# Minibinder mutations against a C_GCAxxG_C_C family redox protein

A lysine, long and positively charged, sits at the very end of the target, a C_GCAxxG_C_C family redox protein. The binder is a helical miniprotein of 94 residues.

Target sequence: MTLQERADLAANLKATGQCNCTQSVLKVFEDVIDISPEELSKLASGFAAGMGCMESTCGALIGAVMTAGMITGGAGTPRYSKEIVAQFNDKCGATICKDLKGINTGKVLCECPDCVRNAVLSLGETLNLK

Starting binder: SLARELTRLHRRVVRILRRQGVDVDNFVRAFEKLMRVGEPIVAAKILIVLVEDIIAEFKKDPRKRRAVRALKRLAARLKEVLRRLKEEDRRRNQ

This is the structural model for those sequences.
Amino acid sequence: MTLQERADLAANLKATGQCNCTQSVLKVFEDVIDISPEELSKLASGFAAGMGCMESTCGALIGAVMTAGMITGGAGTPRYSKEIVAQFNDKCGATICKDLKGINTGKVLCECPDCVRNAVLSLGETLNLK
Amino acid sequence: SLARELTRLHRRVVRILRRQGVDVDNFVRAFEKLMRVGEPIVAAKILIVLVEDIIAEFKKDPRKRRAVRALKRLAARLKEVLRRLKEEDRRRNQ
């Protein structure tokens, strides 16, 4: 599965309501994550809607950072996180849930499925995934 | 092969880190998984980052100066392997 195929699948999982933003990103990398899908889904569940309050980091971005930790074995994670966040911000225009959704501005910067797609792409570009 | 050289360099890094008391078991599993699924470029990148981060931490301790020198040499070799892996990958995708 190519990076673009993972990104599009993750966006579809979110768009069809099968997974939340964090779960969608993690799901498309389950082939390289050594945690059962069930446990991973539980771990990811609380990050939806900016940790339920919209004031926190986008759940898709959290999913990308979690995936980076799993792919790298937990080594050098802050360096990867910094790059992933920068790429996500460039693609989406913000990192905070309420800003992406336009809660205070009335202007949506990036719809949730696109945030998911962009989080997968940001992760893959940071790690040189094909 | 570049993959075999990468694996050999990985073993050298792991040996040094284990001798210094660093628990690298999670990293080793991640590296080996990436090699098995055919992602040597990703594997090389994460190994370089690990080595650079460890060098930065070890440089704070004069007792680890010999390990730092060895890790710096291995980092240089890993970067060359990564460069060649990326070049090889580009040729295949033309």

All structures and binding effects here come from computation, not measurement. Each design is made from the current lead and compared with it, and its mutations carry forward only if it becomes the new lead. Residues belong to the binder unless marked as the target's.

## Asn26Val, Ile46Val, Asp89Glu

The starting binder receives valine in place of Asn26 (helix 2), valine in place of Ile46 (helix 3) and glutamate in place of Asp89 (helix 4). The predicted outcome is a decline in binding. Neither version docks convincingly, so contacts cannot explain it.

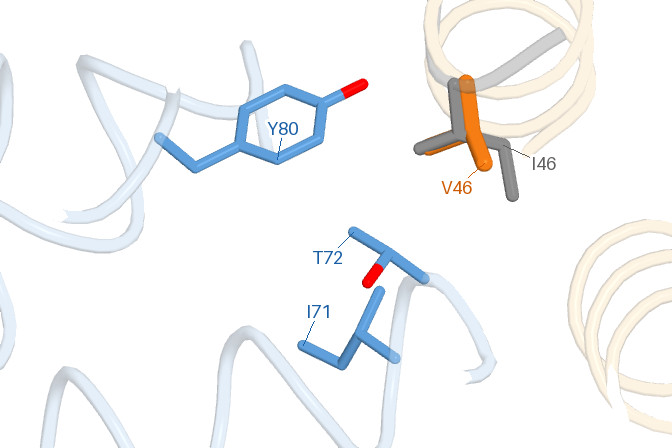
Ile46Val near target Ile71, Thr72 and Tyr80, with the old side chain gray, the new one orange and target residues blue. In every panel, a dashed line is a polar contact in that particular model; the description keeps to bonds found in a majority of the models.

## Leu34Tyr, Glu52Leu

With tyrosine in place of Leu34 (helix 2) and leucine in place of Glu52 (helix 3), predicted affinity worsens. Again there is no reliable placement to interpret, and the starting binder remains the current lead.

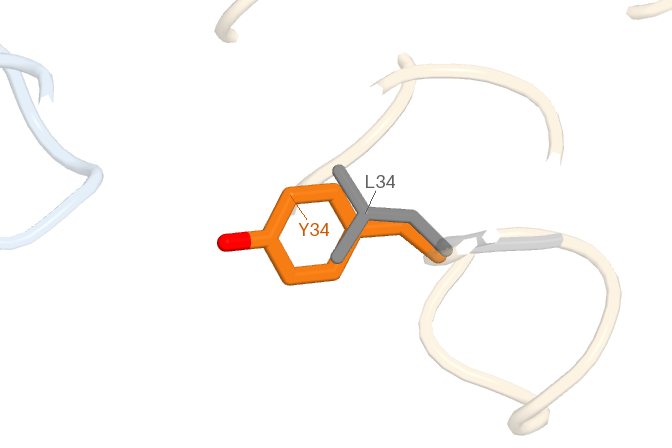
Leu34Tyr, with the old binder laid onto the new pose and no target residue close enough to draw.

## Val42Ala

Alanine in place of Val42, in helix 3, is predicted to favor complex formation. The binder now has a defined pose, with Ala42 grazing target Leu127, Asn128 and Leu129. Valine's branched side chain is probably too bulky to let the helix settle against this tail. This design becomes the current lead.

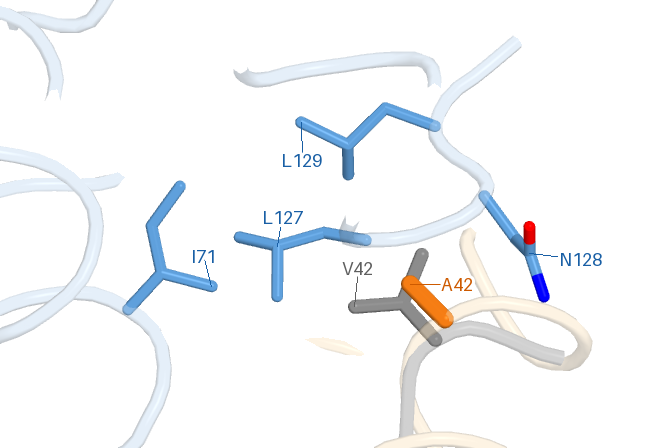
Val42Ala with target Ile71, Leu127, Asn128 and Leu129.

## Ile41Gln, Leu50Val, Arg92Trp

Introduce glutamine in place of Ile41, valine in place of Leu50 and tryptophan in place of Arg92, and modelled binding declines. In helix 3, Ile41 rests against target Asn128, whereas glutamine only skims the tail; position 50 brushes target Ala75 either way. In helix 4, tryptophan removes a positive charge near target Lys130 but finds no lasting contact. Looser packing at 41 may outweigh that relief.

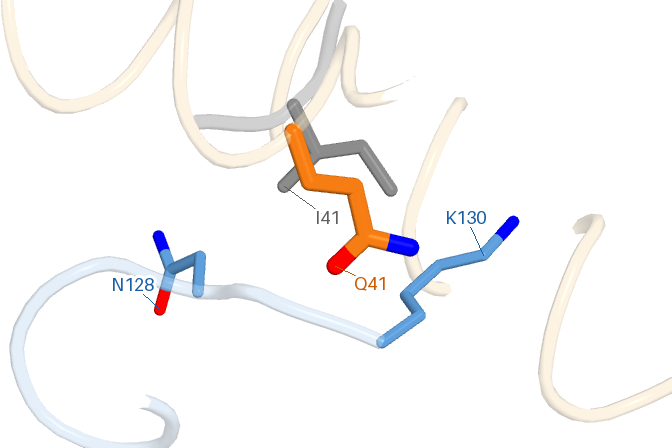
Ile41Gln with target Asn128 and Lys130.

## Lys33Tyr, Lys86Gln

Tyrosine in place of Lys33 and glutamine in place of Lys86 greatly hinder predicted binding. The binder no longer docks reliably. In the current lead, Lys33 (helix 2) lies against target Val32 and forms a salt bridge with target Asp34, while Lys86 (helix 4) only brushes target Asn128. Uncharged tyrosine cannot make that bridge, making it the likelier cause.

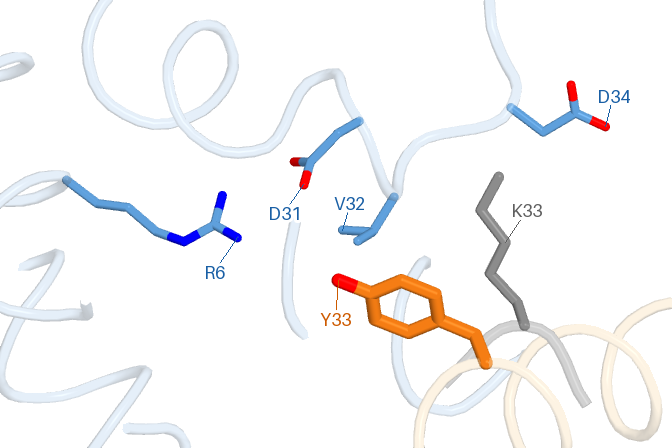
Lys33Tyr with target Arg6, Asp31, Val32 and Asp34.

## Asn26Ser, Ala30Phe

Serine in place of Asn26 and phenylalanine in place of Ala30, both in helix 2, sharply weaken the computed association. No dependable pose remains. Asn26 has only a glancing contact with target Gly73, but Ala30 sits directly against target Thr72, where an aromatic ring may not fit.

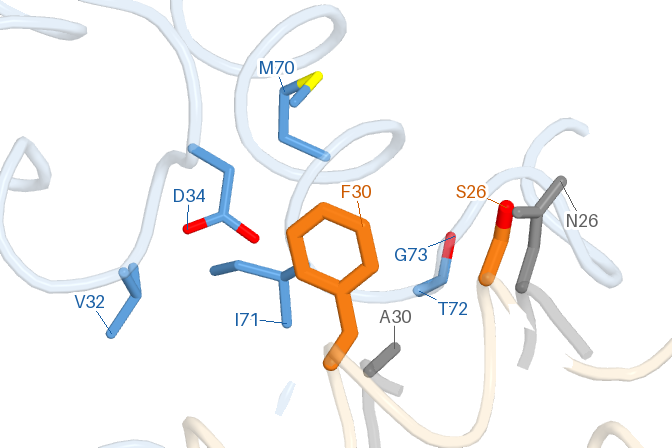
Ala30Phe and Asn26Ser with target residues including Ile71, Thr72 and Gly73.

## Pro40Asp, Leu82Lys

The binder receives aspartate in place of Pro40 (helix 3) and lysine in place of Leu82 (helix 4). The predicted outcome is a large improvement. Neither old residue holds the target, but Asp40 forms a salt bridge with target Lys130, and Lys82 lies against and hydrogen-bonds to target Asn128.

Target Lys130 also gains a hydrogen bond from the Gly38 backbone and packing from Glu39 and Ile41, though it loses its salt bridge with Asp89. Polar partners appear to suit the tail, but the two mutations' shares cannot be separated. Both enter the current lead.

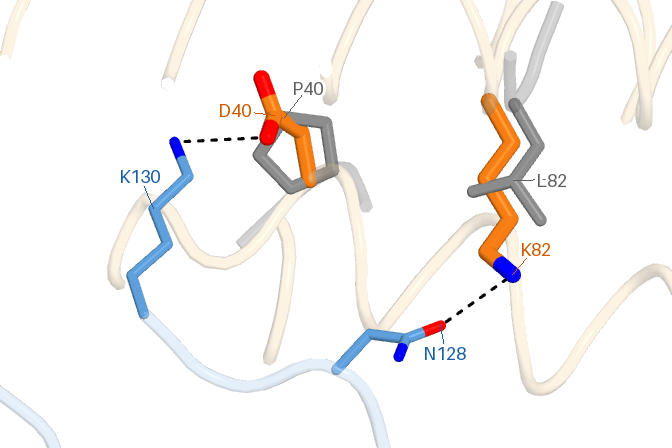
Leu82Lys and Pro40Asp with target Asn128 and Lys130.

## Ala42Val, Lys45Ile, Glu52Lys

With valine in place of Ala42, isoleucine in place of Lys45 and lysine in place of Glu52, all in helix 3, predicted affinity worsens severely. Docking becomes uncertain. Valine restores bulk beside the target's tail, isoleucine replaces a flexible side chain resting on target Leu127, and lysine reverses the charge that pairs with target Arg79. Any of these could contribute.

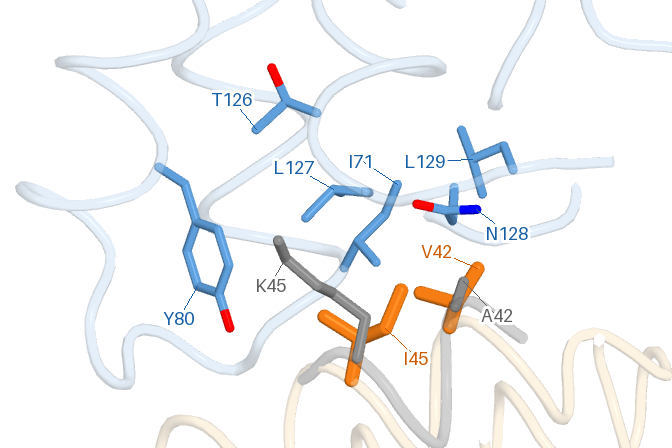
Lys45Ile and Ala42Val with target residues including Leu127, Asn128 and Leu129.

## Ala42His, Lys86His

Histidine in place of both Ala42 and Lys86 is predicted to strongly disfavor complex formation. The binder loses its defined placement. Both original residues touch the target's tail only lightly, but a ring at 42 plausibly crowds a spot where even valine seems too large.

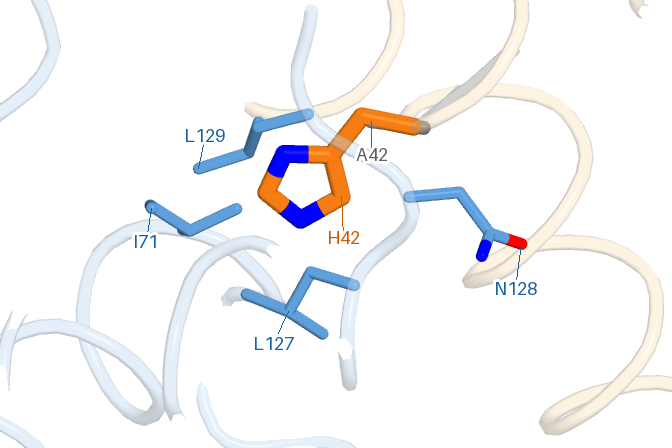
Ala42His, laid onto the earlier design's pose, with target Ile71, Leu127, Asn128 and Leu129.

## Asn26Asp, Lys33Ala, Asp40Met

Introduce aspartate in place of Asn26, alanine in place of Lys33 and methionine in place of Asp40, and modelled binding falls steeply. Asp26 sits more snugly against target Gly73. However, Ala33 only grazes target Val32, the salt bridges to target Asp34 and Lys130 disappear, and Glu39 stops packing against that lysine. The lost charge pairs probably dominate.

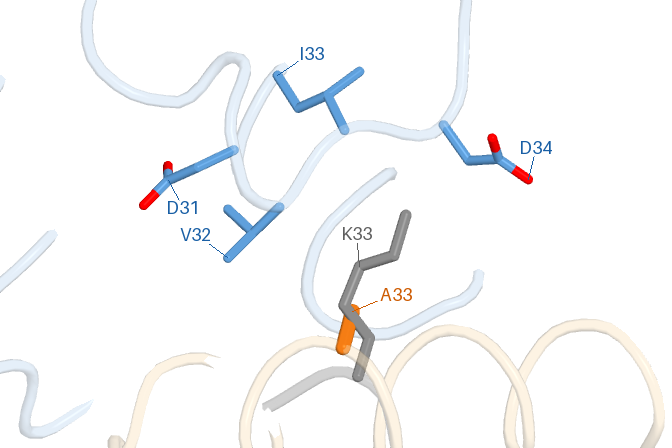
Lys33Ala with target Asp31, Val32, Ile33 and Asp34.

## Leu34Val, Ala42Gly, Lys82Arg

Valine in place of Leu34, glycine in place of Ala42 and arginine in place of Lys82 greatly hinder predicted binding. The shorter valine draws back from target Ile71, glycine loses touch with target Leu129, and arginine drops the hydrogen bond to target Asn128.

The pose shifts. Lys33 bonds to the backbone of target Met70 and Lys45 reaches target Glu83 and Thr126, but Gly38 and Glu39 lose their hydrogen bonds to target Lys130. The new contacts apparently cannot replace the hold on the tail.

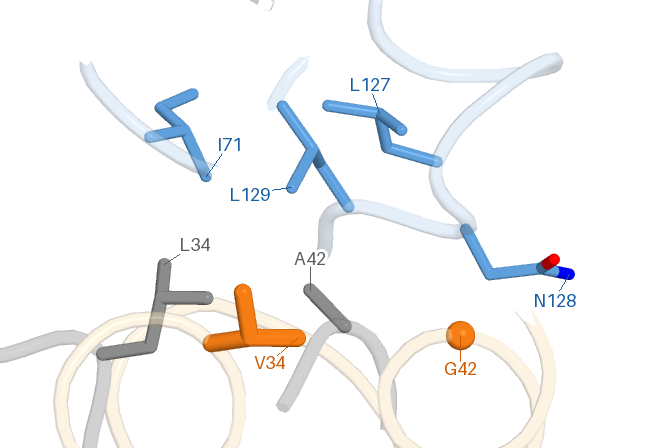
Ala42Gly and Leu34Val with target Ile71, Leu127, Asn128 and Leu129.

## Glu52Pro

Proline in place of Glu52 weakens the computed association. The salt bridge with target Arg79 goes, as does Val49's packing against it, although Lys45 gains a hydrogen bond to the backbone of target Thr126. The lost charge is a likely cause, and proline may also distort helix 3.

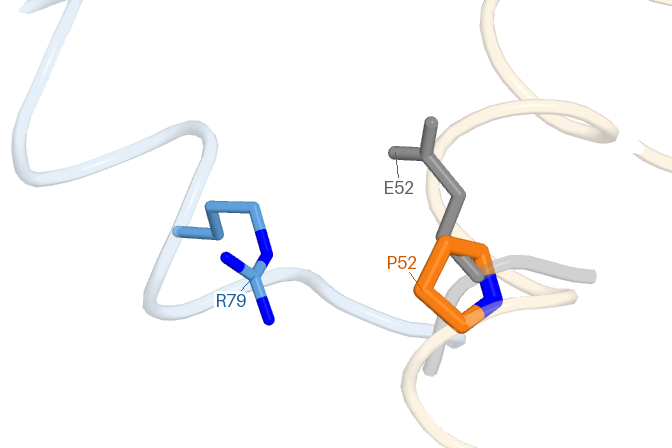
Glu52Pro with target Arg79.

## Glu39Asp, Ile46Met

The binder receives aspartate in place of Glu39, in the loop before helix 3, and methionine in place of Ile46. The predicted outcome is a large decline. Asp39 keeps glutamate's contacts with target Leu129 and Lys130, and Met46 still lies against target Thr72. Asp89 loses its packing against target Lys130, while Lys45 gains bonds to target Glu83 and Thr126. These changes do not explain so large a drop.

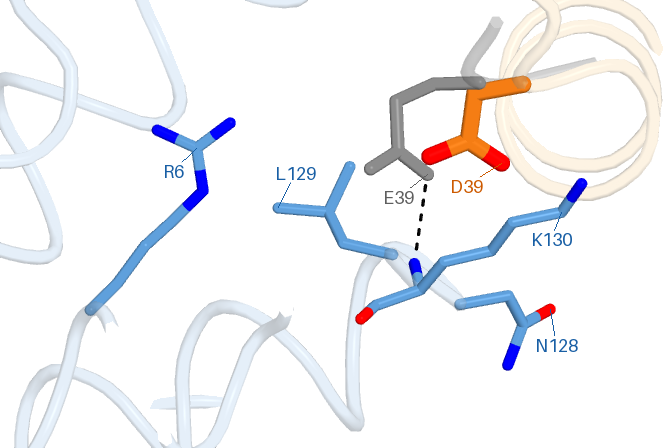
Glu39Asp with target Arg6, Asn128, Leu129 and Lys130.

## Val49Leu, Leu50Tyr, Asp89Glu

With leucine in place of Val49, tyrosine in place of Leu50 and glutamate in place of Asp89, predicted affinity improves. Position 49 trades packing against target Arg79 and Tyr80 for a hydrogen bond from its backbone to that arginine. Tyr50 covers target Ala75 and Gly76, small residues that leave room for a ring, and the longer Glu89 adds a salt bridge with target Lys130.

Phe27, Lys45 and Asp53 also settle against target Ala75, Asn128 and Gly76, respectively. No one mutation can take the credit, and all three enter the current lead.

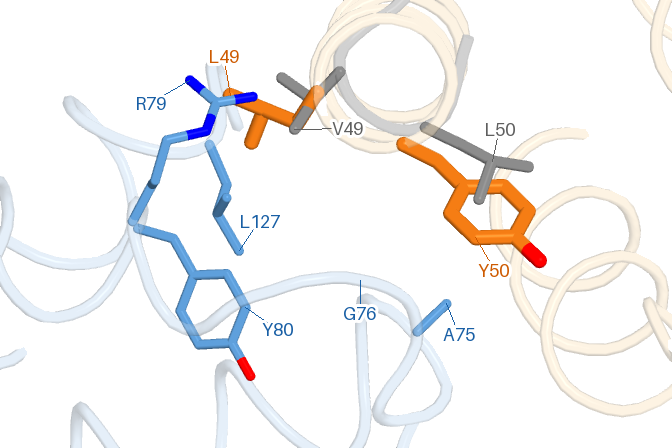
Val49Leu and Leu50Tyr with target Ala75, Gly76, Arg79, Tyr80 and Leu127.

## Ile41Val, Tyr50Trp, Glu52Arg

Valine in place of Ile41, tryptophan in place of Tyr50 and arginine in place of Glu52 are predicted to strongly disfavor complex formation. Valine no longer reaches target Lys130, and tryptophan loses target Gly76. Arg52 lies against target Arg79, turning a salt bridge into probable repulsion. Leu49's hydrogen bond and Glu89's salt bridge also vanish.

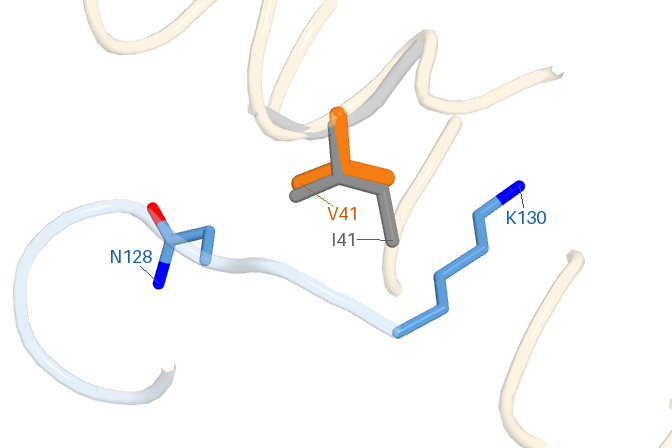
Ile41Val with target Asn128 and Lys130.

## Phe27Tyr, Lys45Ile, Glu89Trp

Introduce tyrosine in place of Phe27 (helix 2), isoleucine in place of Lys45 and tryptophan in place of Glu89, and modelled binding drops sharply. Tyr27 leaves target Ala75, and Trp89 touches target Lys130 without pairing with its charge. Ile45 keeps lysine's contacts with target Leu127 and Asn128. Tyr50 and Asp53 stop packing against target Gly76, and Asp53's hydrogen bond to the target backbone moves from Thr77 to Gly76. Both loop and tail seem less securely held.

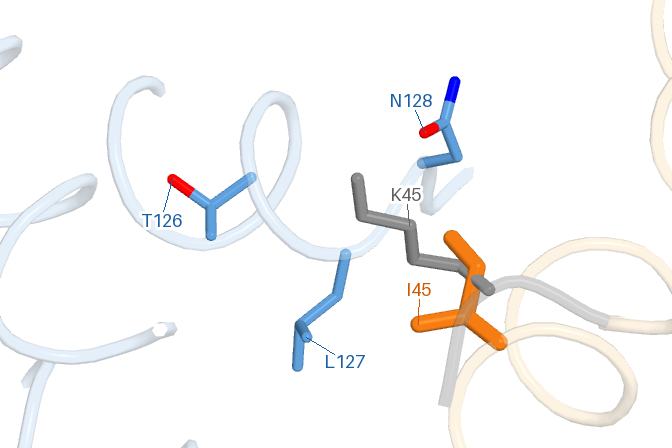
Lys45Ile with target Thr126, Leu127 and Asn128.

## Ala42Val, Ile54Tyr, Ala76Glu

Valine in place of Ala42, tyrosine in place of Ile54 (helix 3) and glutamate in place of Ala76 (helix 4) greatly hinder predicted binding. No trustworthy pose survives. Of the original residues, only Ala42 steadily contacts the target, at Leu129. Crowding there is again the natural suspect, though the other mutations could disturb the binder's fold.

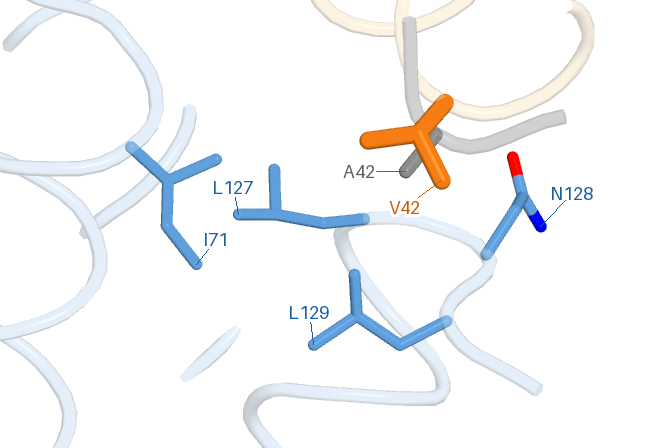
Ala42Val with target Ile71, Leu127, Asn128 and Leu129.

## Lys33Arg, Asp53Glu

Arginine in place of Lys33 and glutamate in place of Asp53 weaken the computed association. Arg33 touches target Val32 and Asp34 and bonds to the former's backbone, but the salt bridge is gone. Asp53, in helix 3, nestles against target Gly76 and Thr77, hydrogen-bonds to that threonine's backbone and side chain, and pairs with target Arg79. Glu53 manages only a bond to the backbone of target Gly76.

Leu49 and Tyr50 also lose their links to target Arg79 and Gly76, respectively. Both charges are preserved, so side-chain length and shape appear to matter.

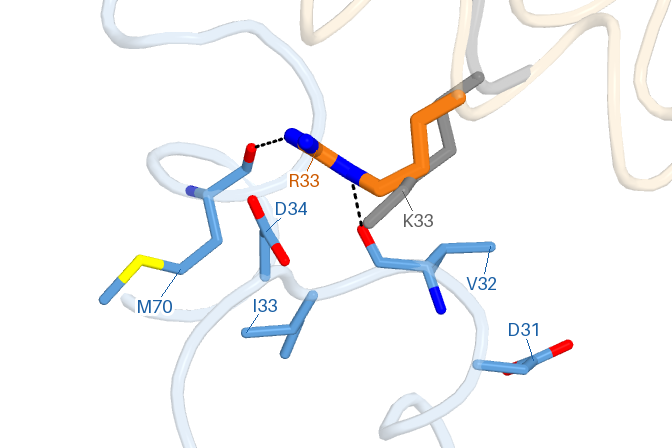
Lys33Arg with target Asp31, Val32, Ile33, Asp34 and Met70.

## Asp53Pro, Lys86Asn

The binder receives proline in place of Asp53 and asparagine in place of Lys86. The predicted outcome is a decline. Neither new residue holds the target. Leu49 now rests against target Arg79 without its hydrogen bond, and Tyr50 leaves target Gly76, though Asn26 bonds to the backbone of target Gly73. Losing Asp53's polar network probably matters more than losing Lys86's faint contact with target Asn128.

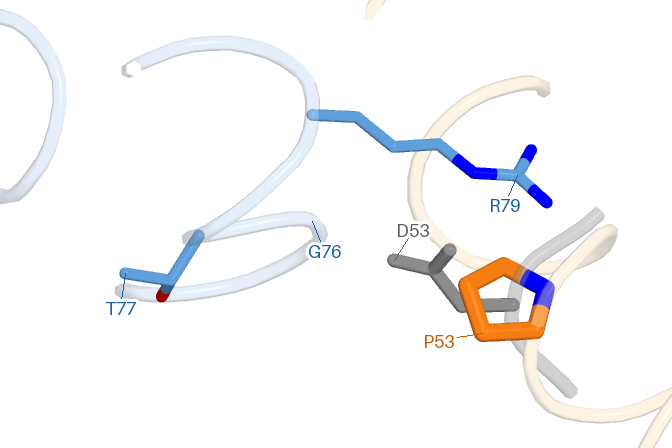
Asp53Pro with target Gly76, Thr77 and Arg79.

## The resulting binder

The best design carries Pro40Asp, Val42Ala, Val49Leu, Leu50Tyr, Leu82Lys and Asp89Glu. Its interface is modelled with confidence, and it is predicted to bind far better than the start.

Final sequence: SLARELTRLHRRVVRILRRQGVDVDNFVRAFEKLMRVGEDIAAAKILILYVEDIIAEFKKDPRKRRAVRALKRLAARLKEVKRRLKEEERRRNQ

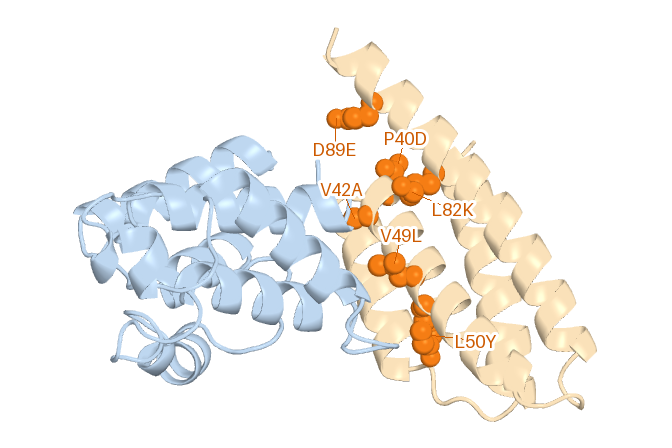
The final complex, with the target pale blue, the binder pale orange and side chains that differ from the start as orange spheres.

## What the target wants from a binder

At the target's tail, the predictions favor alanine at 42, the only mutation that helps when tested alone. Around it, they favor acidic residues at 39, 40 and 89 and isoleucine at 41 for target Lys130, with lysines at 45 and 82 against target Asn128.

For the target surface from Ile71 to Arg79, they favor nonpolar Leu34 and Ile46 against target Ile71 and Thr72, and aromatic Phe27 and Tyr50 over target Ala75. Glu52 and the short Asp53 supply the negative charge for target Arg79, which also bonds to the Leu49 backbone. Lys33 adds a salt bridge with target Asp34.

The predictions argue against extra bulk at 30 or 42, positive charge at 52, proline at 52 or 53, and giving up salt bridges. Even conservative swaps deserve caution. Most of these preferences are inferred from mutations made together, so they are less certain than the case for Ala42.